# Variants of a helical minibinder against a DUF4062 protein

The starting design is a 79-residue minibinder that lays its second and third helices against a DUF4062 domain-containing protein from Gammaproteobacteria. All structures and outcomes here are computed predictions, and none has been measured.

Target sequence, possibly one domain of the protein: MAAIKYQVFISSTYTDLIDERDSIIKAILEMYHIPIGMEMFSAEDEDQWEIIRRTIEVSDYYILILGLRYGSKTTEMISFTQKEYEYALEKNIPILAFIMDENVSLPKEKRDDNLTEINTFRATVLRNSKMAQYWKTKDELIKNVSISLMKRRCFPNKPSSSNCPSPW

Starting design: MNIFEYLRYLRKKGGRGLTEDEEFWERFDNLIEIMYFHAEKIEKAAEEGNKEKLKKHIKGFLYALKIYEYLVELYIAKQ

Backbone model:
């Protein structure tokens, strides 16, 4: 019968990843999950932080998508994406991290000139997550996100496949 | 009864012992909260004449509504 439906918070930089975000949102909707993220908020407006953090708190999964941009910074001098990520960690929301391969060639408008900040953030995510996945193309990203969400459907608090007739 | 009234009815009716359909619609609670948040901000921005805030909140509202519409369409198609 129908599996449990999840609210999925999608966190990434925005302008460089619009096509990727749109495709992921549609894929999540076709699984009957509820995608929520920056498209619904002015995330770079700190006035909206209260509803954003409440939204993260009630989410079943948090998807972090990292490209080659660190993103706009809060008054605390960390990116809005990093602030969201750190809150999800604090609240123990399950995080699915998808990190663009650093060797992908992108136009200047889709990457930082100086990659120090984004690479520092990527390293932090990799230290915190043993199951972060690399991606190079939009199609690969959508496939990886979709598979990761499918693996989680049988037992939300127990992702082991031993008790689930998952094809993976 | 319009679609929004029906969805509210399903959420209220299913508050105890939810079916799979009721569980599907309960996951919309936060999405509805987001739409109400933007509706309130739209009214305030219009009263203040703040065109930039008005545009931002209209975009957020419409996007949340678009997600809601997609989920309703997928639900109907599965019936």
């Amino acid at each position: 019968m129908a599996a449990i439906k999840y609210q999925v918070f999608i966190s990434s930089t925005y302008t460089d990843l619009i096509d990727e975000r749109d495709s992921i949102i549609k894929a999540i909707l076709e699984m009957y999950h509820i995608p929520i993220g920056m498209e619904m908020f002015s995330a770079e407006d700190e006035d909206q932080w209260e509803i954003i953090r409440r939204t993260i708190e009630v989410s079943d999964y948090y998807i972090l998508i990292l490209g080659l941009r660190y993103g706009s910074k809060t008054t605390e001098m960390i990116s809005f994406t990093q602030k969201e990520y750190e809150y999800a960690l604090e609240k123990n929301i399950p995080i699915l991290a998808f990190i663009m391969d650093e060797n992908v060639s992108l136009p200047k408008e889709k990457r930082d000139d100086n990659l120090t900040e984004i690479n520092t953030f990527r390293a932090t995510v990799l230290r915190n997550s043993k199951m972060a996945q690399y991606w190079k193309t939009k199609d690969e990203l959508i496939k990886n996100v979709s598979i990761s969400l499918m693996k989680r459907r049988c037992f939300p608090n127990k992702p082991s496949s031993s008790n689930c007739p998952s094809p993976w | 009864m319009n679609i929004f009234e029906y969805l509210r009815y399903l959420r209220k009716k299913g508050g105890r012992g939810l079916t799979e359909d009721e569980e599907f619609w309960e996951r919309f609670d936060n999405l509805i909260e987001i739409m109400y948040f933007h509706a309130e901000k739209i009214e305030k921005a219009a009263e203040e004449g703040n065109k930039e805030k008005l545009k931002k909140h209209i975009k957020g509202f419409l996007y949340a509504l678009k997600i809601y519409e997609y989920l309703v369409e997928l639900y109907i198609a599965k019936q």

Target residues are marked as such, and all others belong to the binder. On helix 2, Leu31, Ile34 and Phe37 cover a hydrophobic patch formed by target Ile36, Met40, Phe41 and Ile51. Around them, Asn30 and His38 make hydrogen bonds, while Arg27 and Glu33 make salt bridges. Helix 3 runs alongside, from Lys56 against target Ser42 to Lys78 against target Tyr32. Each variant is built on and compared with the working design, the best so far, which at first is the starting design.

1. Tyr63Arg leaves predicted affinity about the same. The helix 3 tyrosine lies against target Glu39 and Met40, whereas arginine keeps only the glutamate contact. The binder shifts, and Leu31 also loses target Met40. A positive charge beside this acidic residue yields no salt bridge, and the edit is not kept.

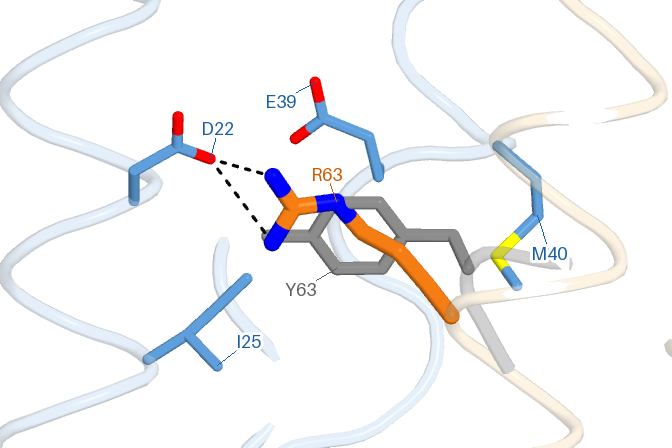
Tyr63Arg near target Glu39 and Met40, with the old side chain in gray, the new one in orange and target residues in blue. In every panel, a dashed line is a polar contact in that particular model; only those that persist from model to model count as bonds in the text.

2. Phe37Glu underperforms in silico and is dropped. The helix 2 ring rests on target Gln48 and Ile51. Glutamate keeps the isoleucine contact, loses the glutamine and forms a salt bridge with target Arg54. In the shifted pose, Lys41 and Lys56 also gain hydrogen bonds, but these polar additions apparently cannot replace a broad nonpolar face over the patch.

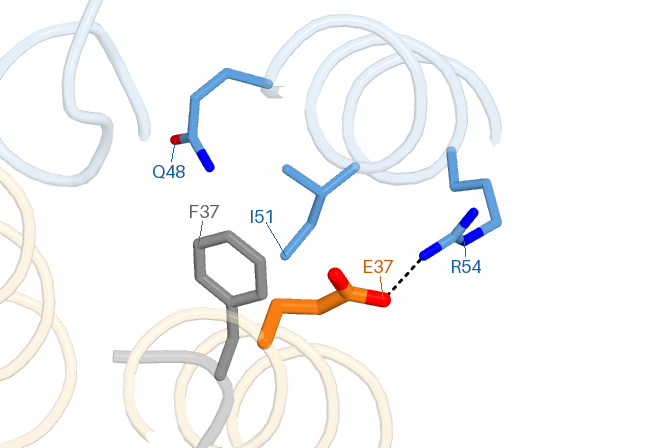
Phe37Glu with target Gln48, Ile51 and Arg54.

3. With Lys56His, predicted affinity is essentially unchanged. The helix 3 lysine touches target Ser42, and histidine preserves that contact while adding a hydrogen bond to it. Such a bond may gain little if it only replaces one to water. The working design keeps lysine.

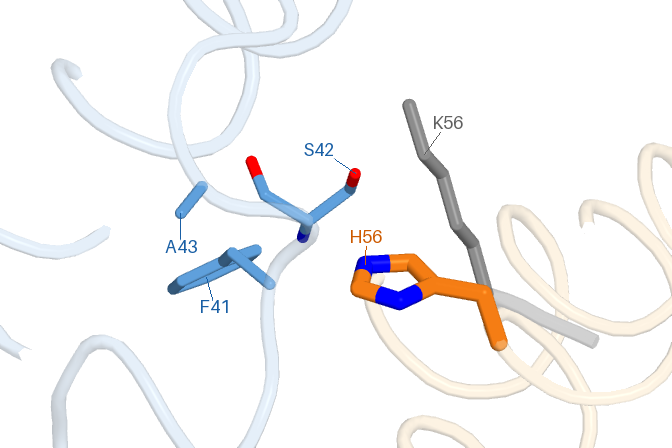
Lys56His beside target Phe41, Ser42 and Ala43.

4. Ile34Leu/Phe37Glu has much lower predicted affinity and is set aside. Binder Ile34 normally nestles among target Ile36, Met40, Phe41 and Ile51, with Phe37 a helical turn away. This design cannot be placed reliably on the target, so its contacts are unknown. Phe37Glu alone costs less, which suggests that leucine's different branching adds to the damage, at least alongside the glutamate.

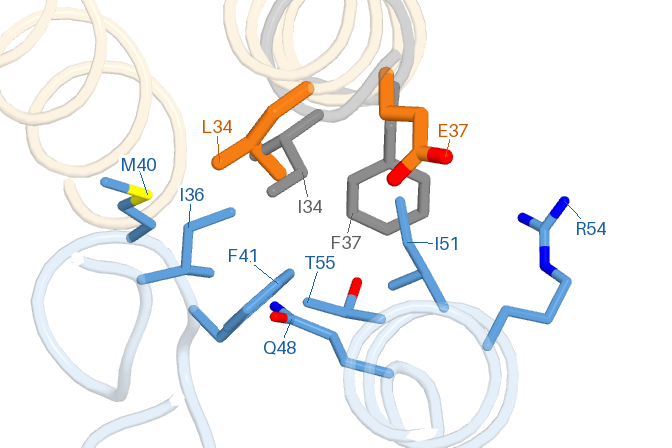
Ile34Leu/Phe37Glu laid onto the earlier design's pose, with target Ile36, Met40, Phe41, Gln48 and Ile51.

5. Glu33Phe/Tyr63Trp performs on a par with the working design in silico. On helix 2, Phe33 trades the salt bridge to target Arg54 for packing against target Glu50, Ile51 and Arg54. Trp63 keeps the tyrosine's partners and also reaches target Ile25. As the pose moves, Asn30 loses its hydrogen bond to target Gln7 and its contact with target Thr55, so gains and losses may cancel. Neither edit is retained.

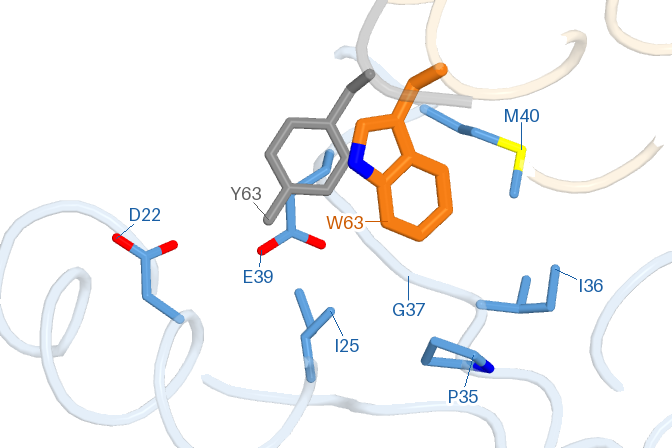
Tyr63Trp with target Ile25, Glu39 and Met40.

6. Predicted affinity is lower with Leu31Lys, so leucine stays. This helix 2 residue leans on target Met40, and the lysine variant has no dependable modelled pose. The likely difficulty is the cost of stripping water from a charged group to seat it on a nonpolar surface.

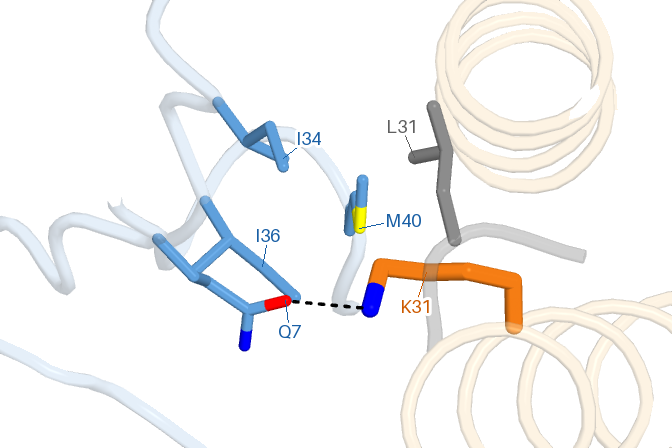
Leu31Lys near target Gln7, Ile34, Ile36 and Met40.

7. Arg27Trp makes no clear difference to predicted affinity. The helix 2 arginine pairs with target Asp60, bonds to the backbone of target Lys5 and touches target Ile34. Tryptophan gives up those polar links but spreads across target Lys5, Tyr6, Gln7, Ile34 and Val58, bonding to the valine's backbone. Broader packing seems to make up for the lost charge pair, but the edit is not adopted.

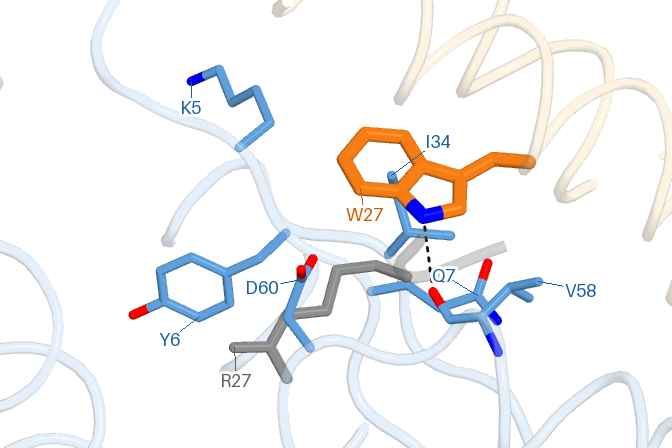
Arg27Trp with target Lys5, Gln7, Val58 and Asp60, the old binder laid onto the new pose.

8. Ile34Arg underperforms by a wide margin in silico and is discarded. The compact isoleucine sits at the heart of the target's hydrophobic patch, and with arginine no trustworthy pose emerges. Both its length and its charge probably clash with the site. Together with design 4, this suggests a position that is selective about shape as well as polarity.

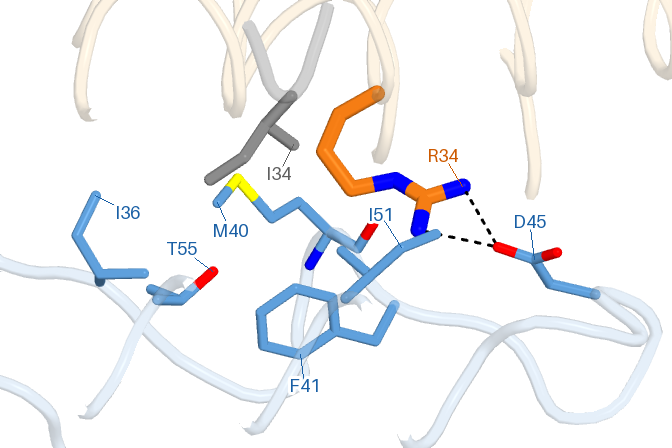
Binder Ile34Arg among target Ile36, Met40, Phe41 and Ile51.

9. For Asn30Thr/Leu74Gly, predicted affinity holds roughly level. Threonine preserves the hydrogen bond from helix 2 to target Gln7 but loses target Thr55 and Val58. Glycine, late in helix 3, all but lets go of target Tyr32. Leu71 picks up that tyrosine and Leu31 gains target Ile34 and Ile36, which may compensate. The working design is unchanged.

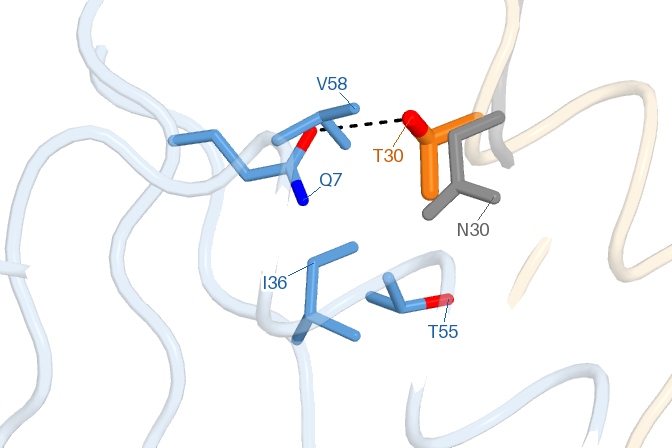
Asn30Thr with target Gln7, Ile36, Thr55 and Val58.

10. Glu33Met/Ile67Leu roughly matches the working design in silico and is not carried forward. Methionine replaces the salt bridge with packing along target Ile51 and Arg54. On helix 3, Leu67 keeps target Pro35 and Met40 and exchanges target Leu29 for target Ile34 and Ile36, while Leu31 slips off the target methionine. As in design 5, the Glu33 salt bridge looks replaceable.

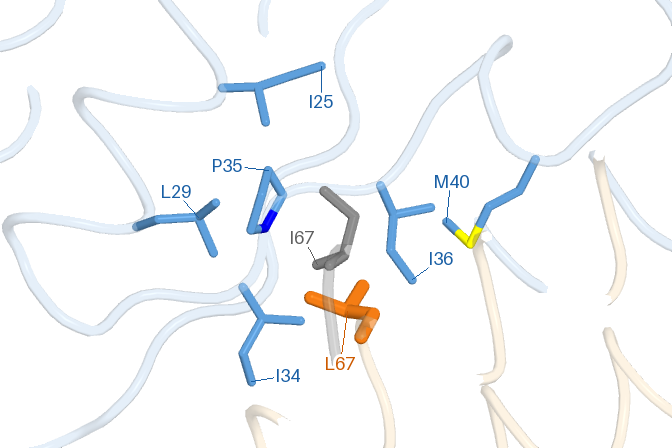
Ile67Leu with target Leu29, Ile34, Pro35, Ile36 and Met40.

11. Phe24Trp outperforms in silico and becomes the working design. Near the start of helix 2, phenylalanine touches only target Lys5, whereas the larger indole also reaches target Ile34. The binder shifts so that Tyr70 and Leu74 meet the same isoleucine, although Asn30 loses its bond to target Gln7. Fuller burial of this nonpolar target side chain plausibly explains the gain.

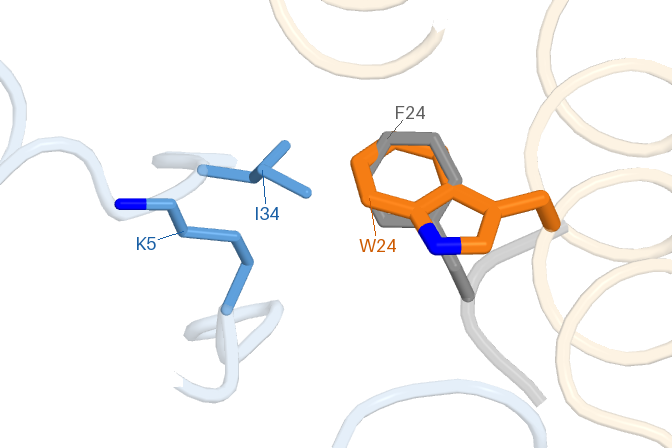
Phe24Trp with target Lys5 and Ile34, the old binder laid onto the new pose.

12. His38Phe lowers predicted affinity and is not kept. The helix 2 histidine makes a hydrogen bond to the backbone of target Met40. Phenylalanine lies against target Met40 and Phe41 but has no polar atom to make that bond. Satisfying the target backbone appears to matter more here than extra hydrophobic contact.

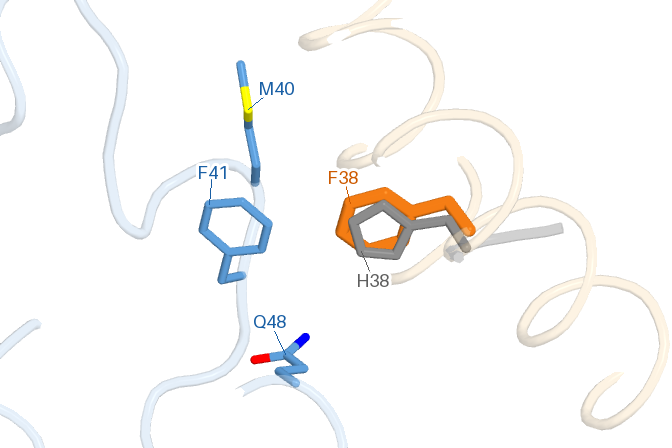
His38Phe beside target Met40, Phe41 and Gln48.

13. Glu26Gln/Glu33Asp brings no appreciable change in predicted affinity. On helix 2, Gln26 settles against target Val58, which the glutamate only grazes. The shorter Asp33 still pairs with target Arg54 but misses target Ile51, which Glu33 touches in the working design, and Leu74 comes away from target Ile34. Neither edit is taken up.

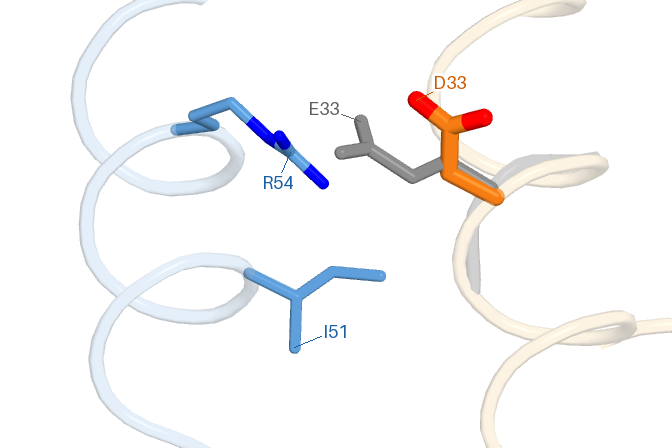
Glu33Asp with target Ile51 and Arg54.

14. Lys41Arg is about neutral in silico, and lysine remains. Either side chain forms a salt bridge from helix 2 to target Asp47, so the two ways of presenting a positive charge seem interchangeable here.

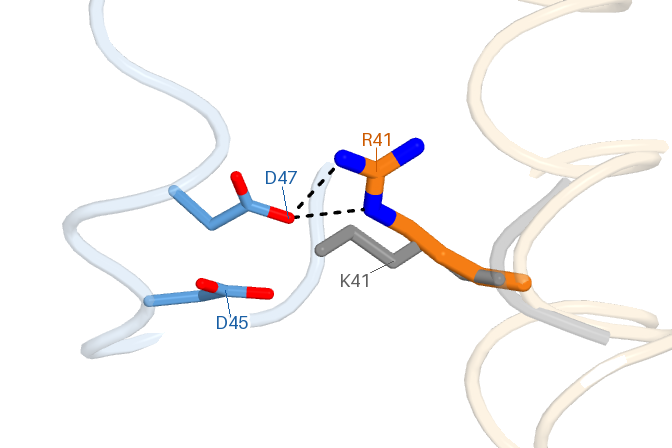
Lys41Arg near target Asp45 and Asp47.

15. With Asn30Phe, predicted affinity is far lower, and the edit is dropped. In the working design, asparagine bonds to target Thr55 and touches target Val58. The ring contacts both, along with target Gln7, but makes no hydrogen bond. The binder moves, separating Trp24 from target Ile34, Glu33 from target Ile51 and Lys41 from target Asp47. Since threonine is tolerated in design 9, the site probably needs something small and polar.

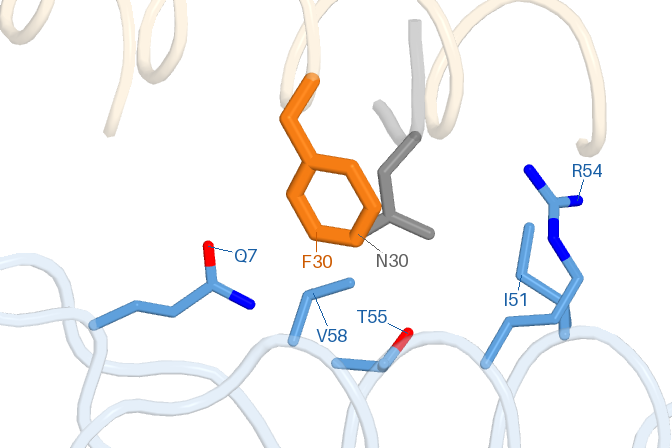
Asn30Phe among target Gln7, Thr55 and Val58.

16. Glu5Tyr gives higher predicted affinity and joins Phe24Trp in the working design. The helix 1 glutamate only brushes target Asn92, and tyrosine has no consistent target partner. The pose adjusts: Phe28 gains target Lys5 and Ile34, and Arg27 gains target Lys5, while Trp24 and Arg27 leave the isoleucine and Tyr70 loses a bond to the backbone of target His33. These mixed changes do not clearly explain the improvement.

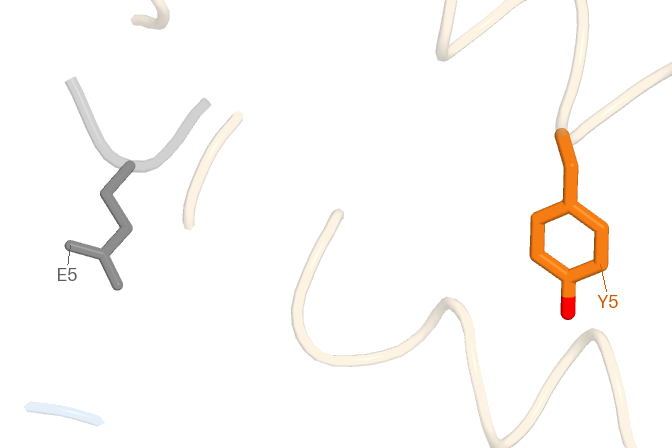
Glu5Tyr with the old binder laid onto the new pose and no target residue close enough to draw.

17. Asp21Val underperforms the working design in silico, so aspartate stays. Neither side chain makes a lasting target contact, although the shifted pose undoes the new Arg27 and Phe28 contacts of design 16. The cause is presumably indirect. Aspartate often stabilizes the beginning of a helix, and valine may serve helix 2 less well.

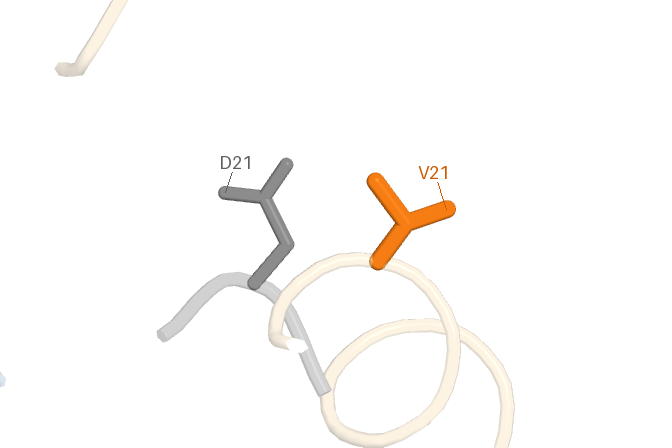
Asp21Val with the old binder laid onto the new pose and no target residue within drawing range.

18. Glu26Leu/Leu71Thr outperforms in silico, and both edits are kept. Leu26 skims target Val58, where Glu26 has no stable contact. On helix 3, Thr71 gives up leucine's packing against target Leu29, Tyr32 and Ile34, retaining only a faint touch on the last. The binder resettles: Phe28 loses its target contacts, while Arg8 on helix 1 lies along target Arg54 and bonds to its backbone despite their like charges. Engaging helix 1 may underlie the gain, but neither edit can be credited alone.

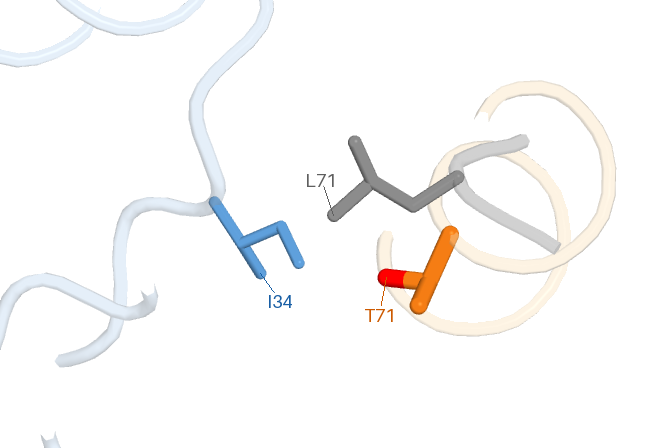
Leu71Thr beside target Ile34, the old binder laid onto the new pose.

The best design overall is design 18, which carries Glu5Tyr/Phe24Trp/Glu26Leu/Leu71Thr. Its predicted affinity is much higher than that of the starting design, and its interface is modelled with confidence.

Final design: MNIFYYLRYLRKKGGRGLTEDEEWWLRFDNLIEIMYFHAEKIEKAAEEGNKEKLKKHIKGFLYALKIYEYTVELYIAKQ

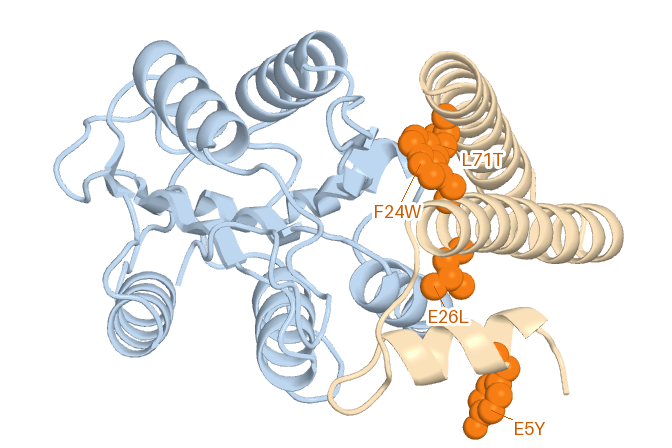
The whole final complex, with the target in pale blue, the binder in pale orange and side chains that differ from the start as orange spheres.

For this target, the predictions favor a binder whose helix 2 covers the patch around target Met40, Phe41 and Ile51 with nonpolar side chains: isoleucine at 34, leucine at 31 and phenylalanine at 37. Next to these, they favor a small hydrogen-bonding residue at 30, facing target Gln7 and Thr55, and histidine at 38 to bond with the backbone of target Met40. Tryptophan is preferred to phenylalanine at 24, where it joins Tyr70 and Leu74 around target Ile34.

At the rim, the final model pairs Arg8 with target Glu57, Arg11 and Arg27 with target Asp60, and Glu33 with target Arg54. The helix 1 arginines are untested by edits, while positions 27, 33, 56, 63 and 67 accept the alternatives tried with little net effect. Tyr5 and the Leu26/Thr71 pair are favored despite scant direct contact, so their benefit may be specific to this scaffold. The predictions argue against charge at 31, 34 or 37, a bulky ring at 30, loss of the hydrogen bond at 38, and valine in place of Asp21.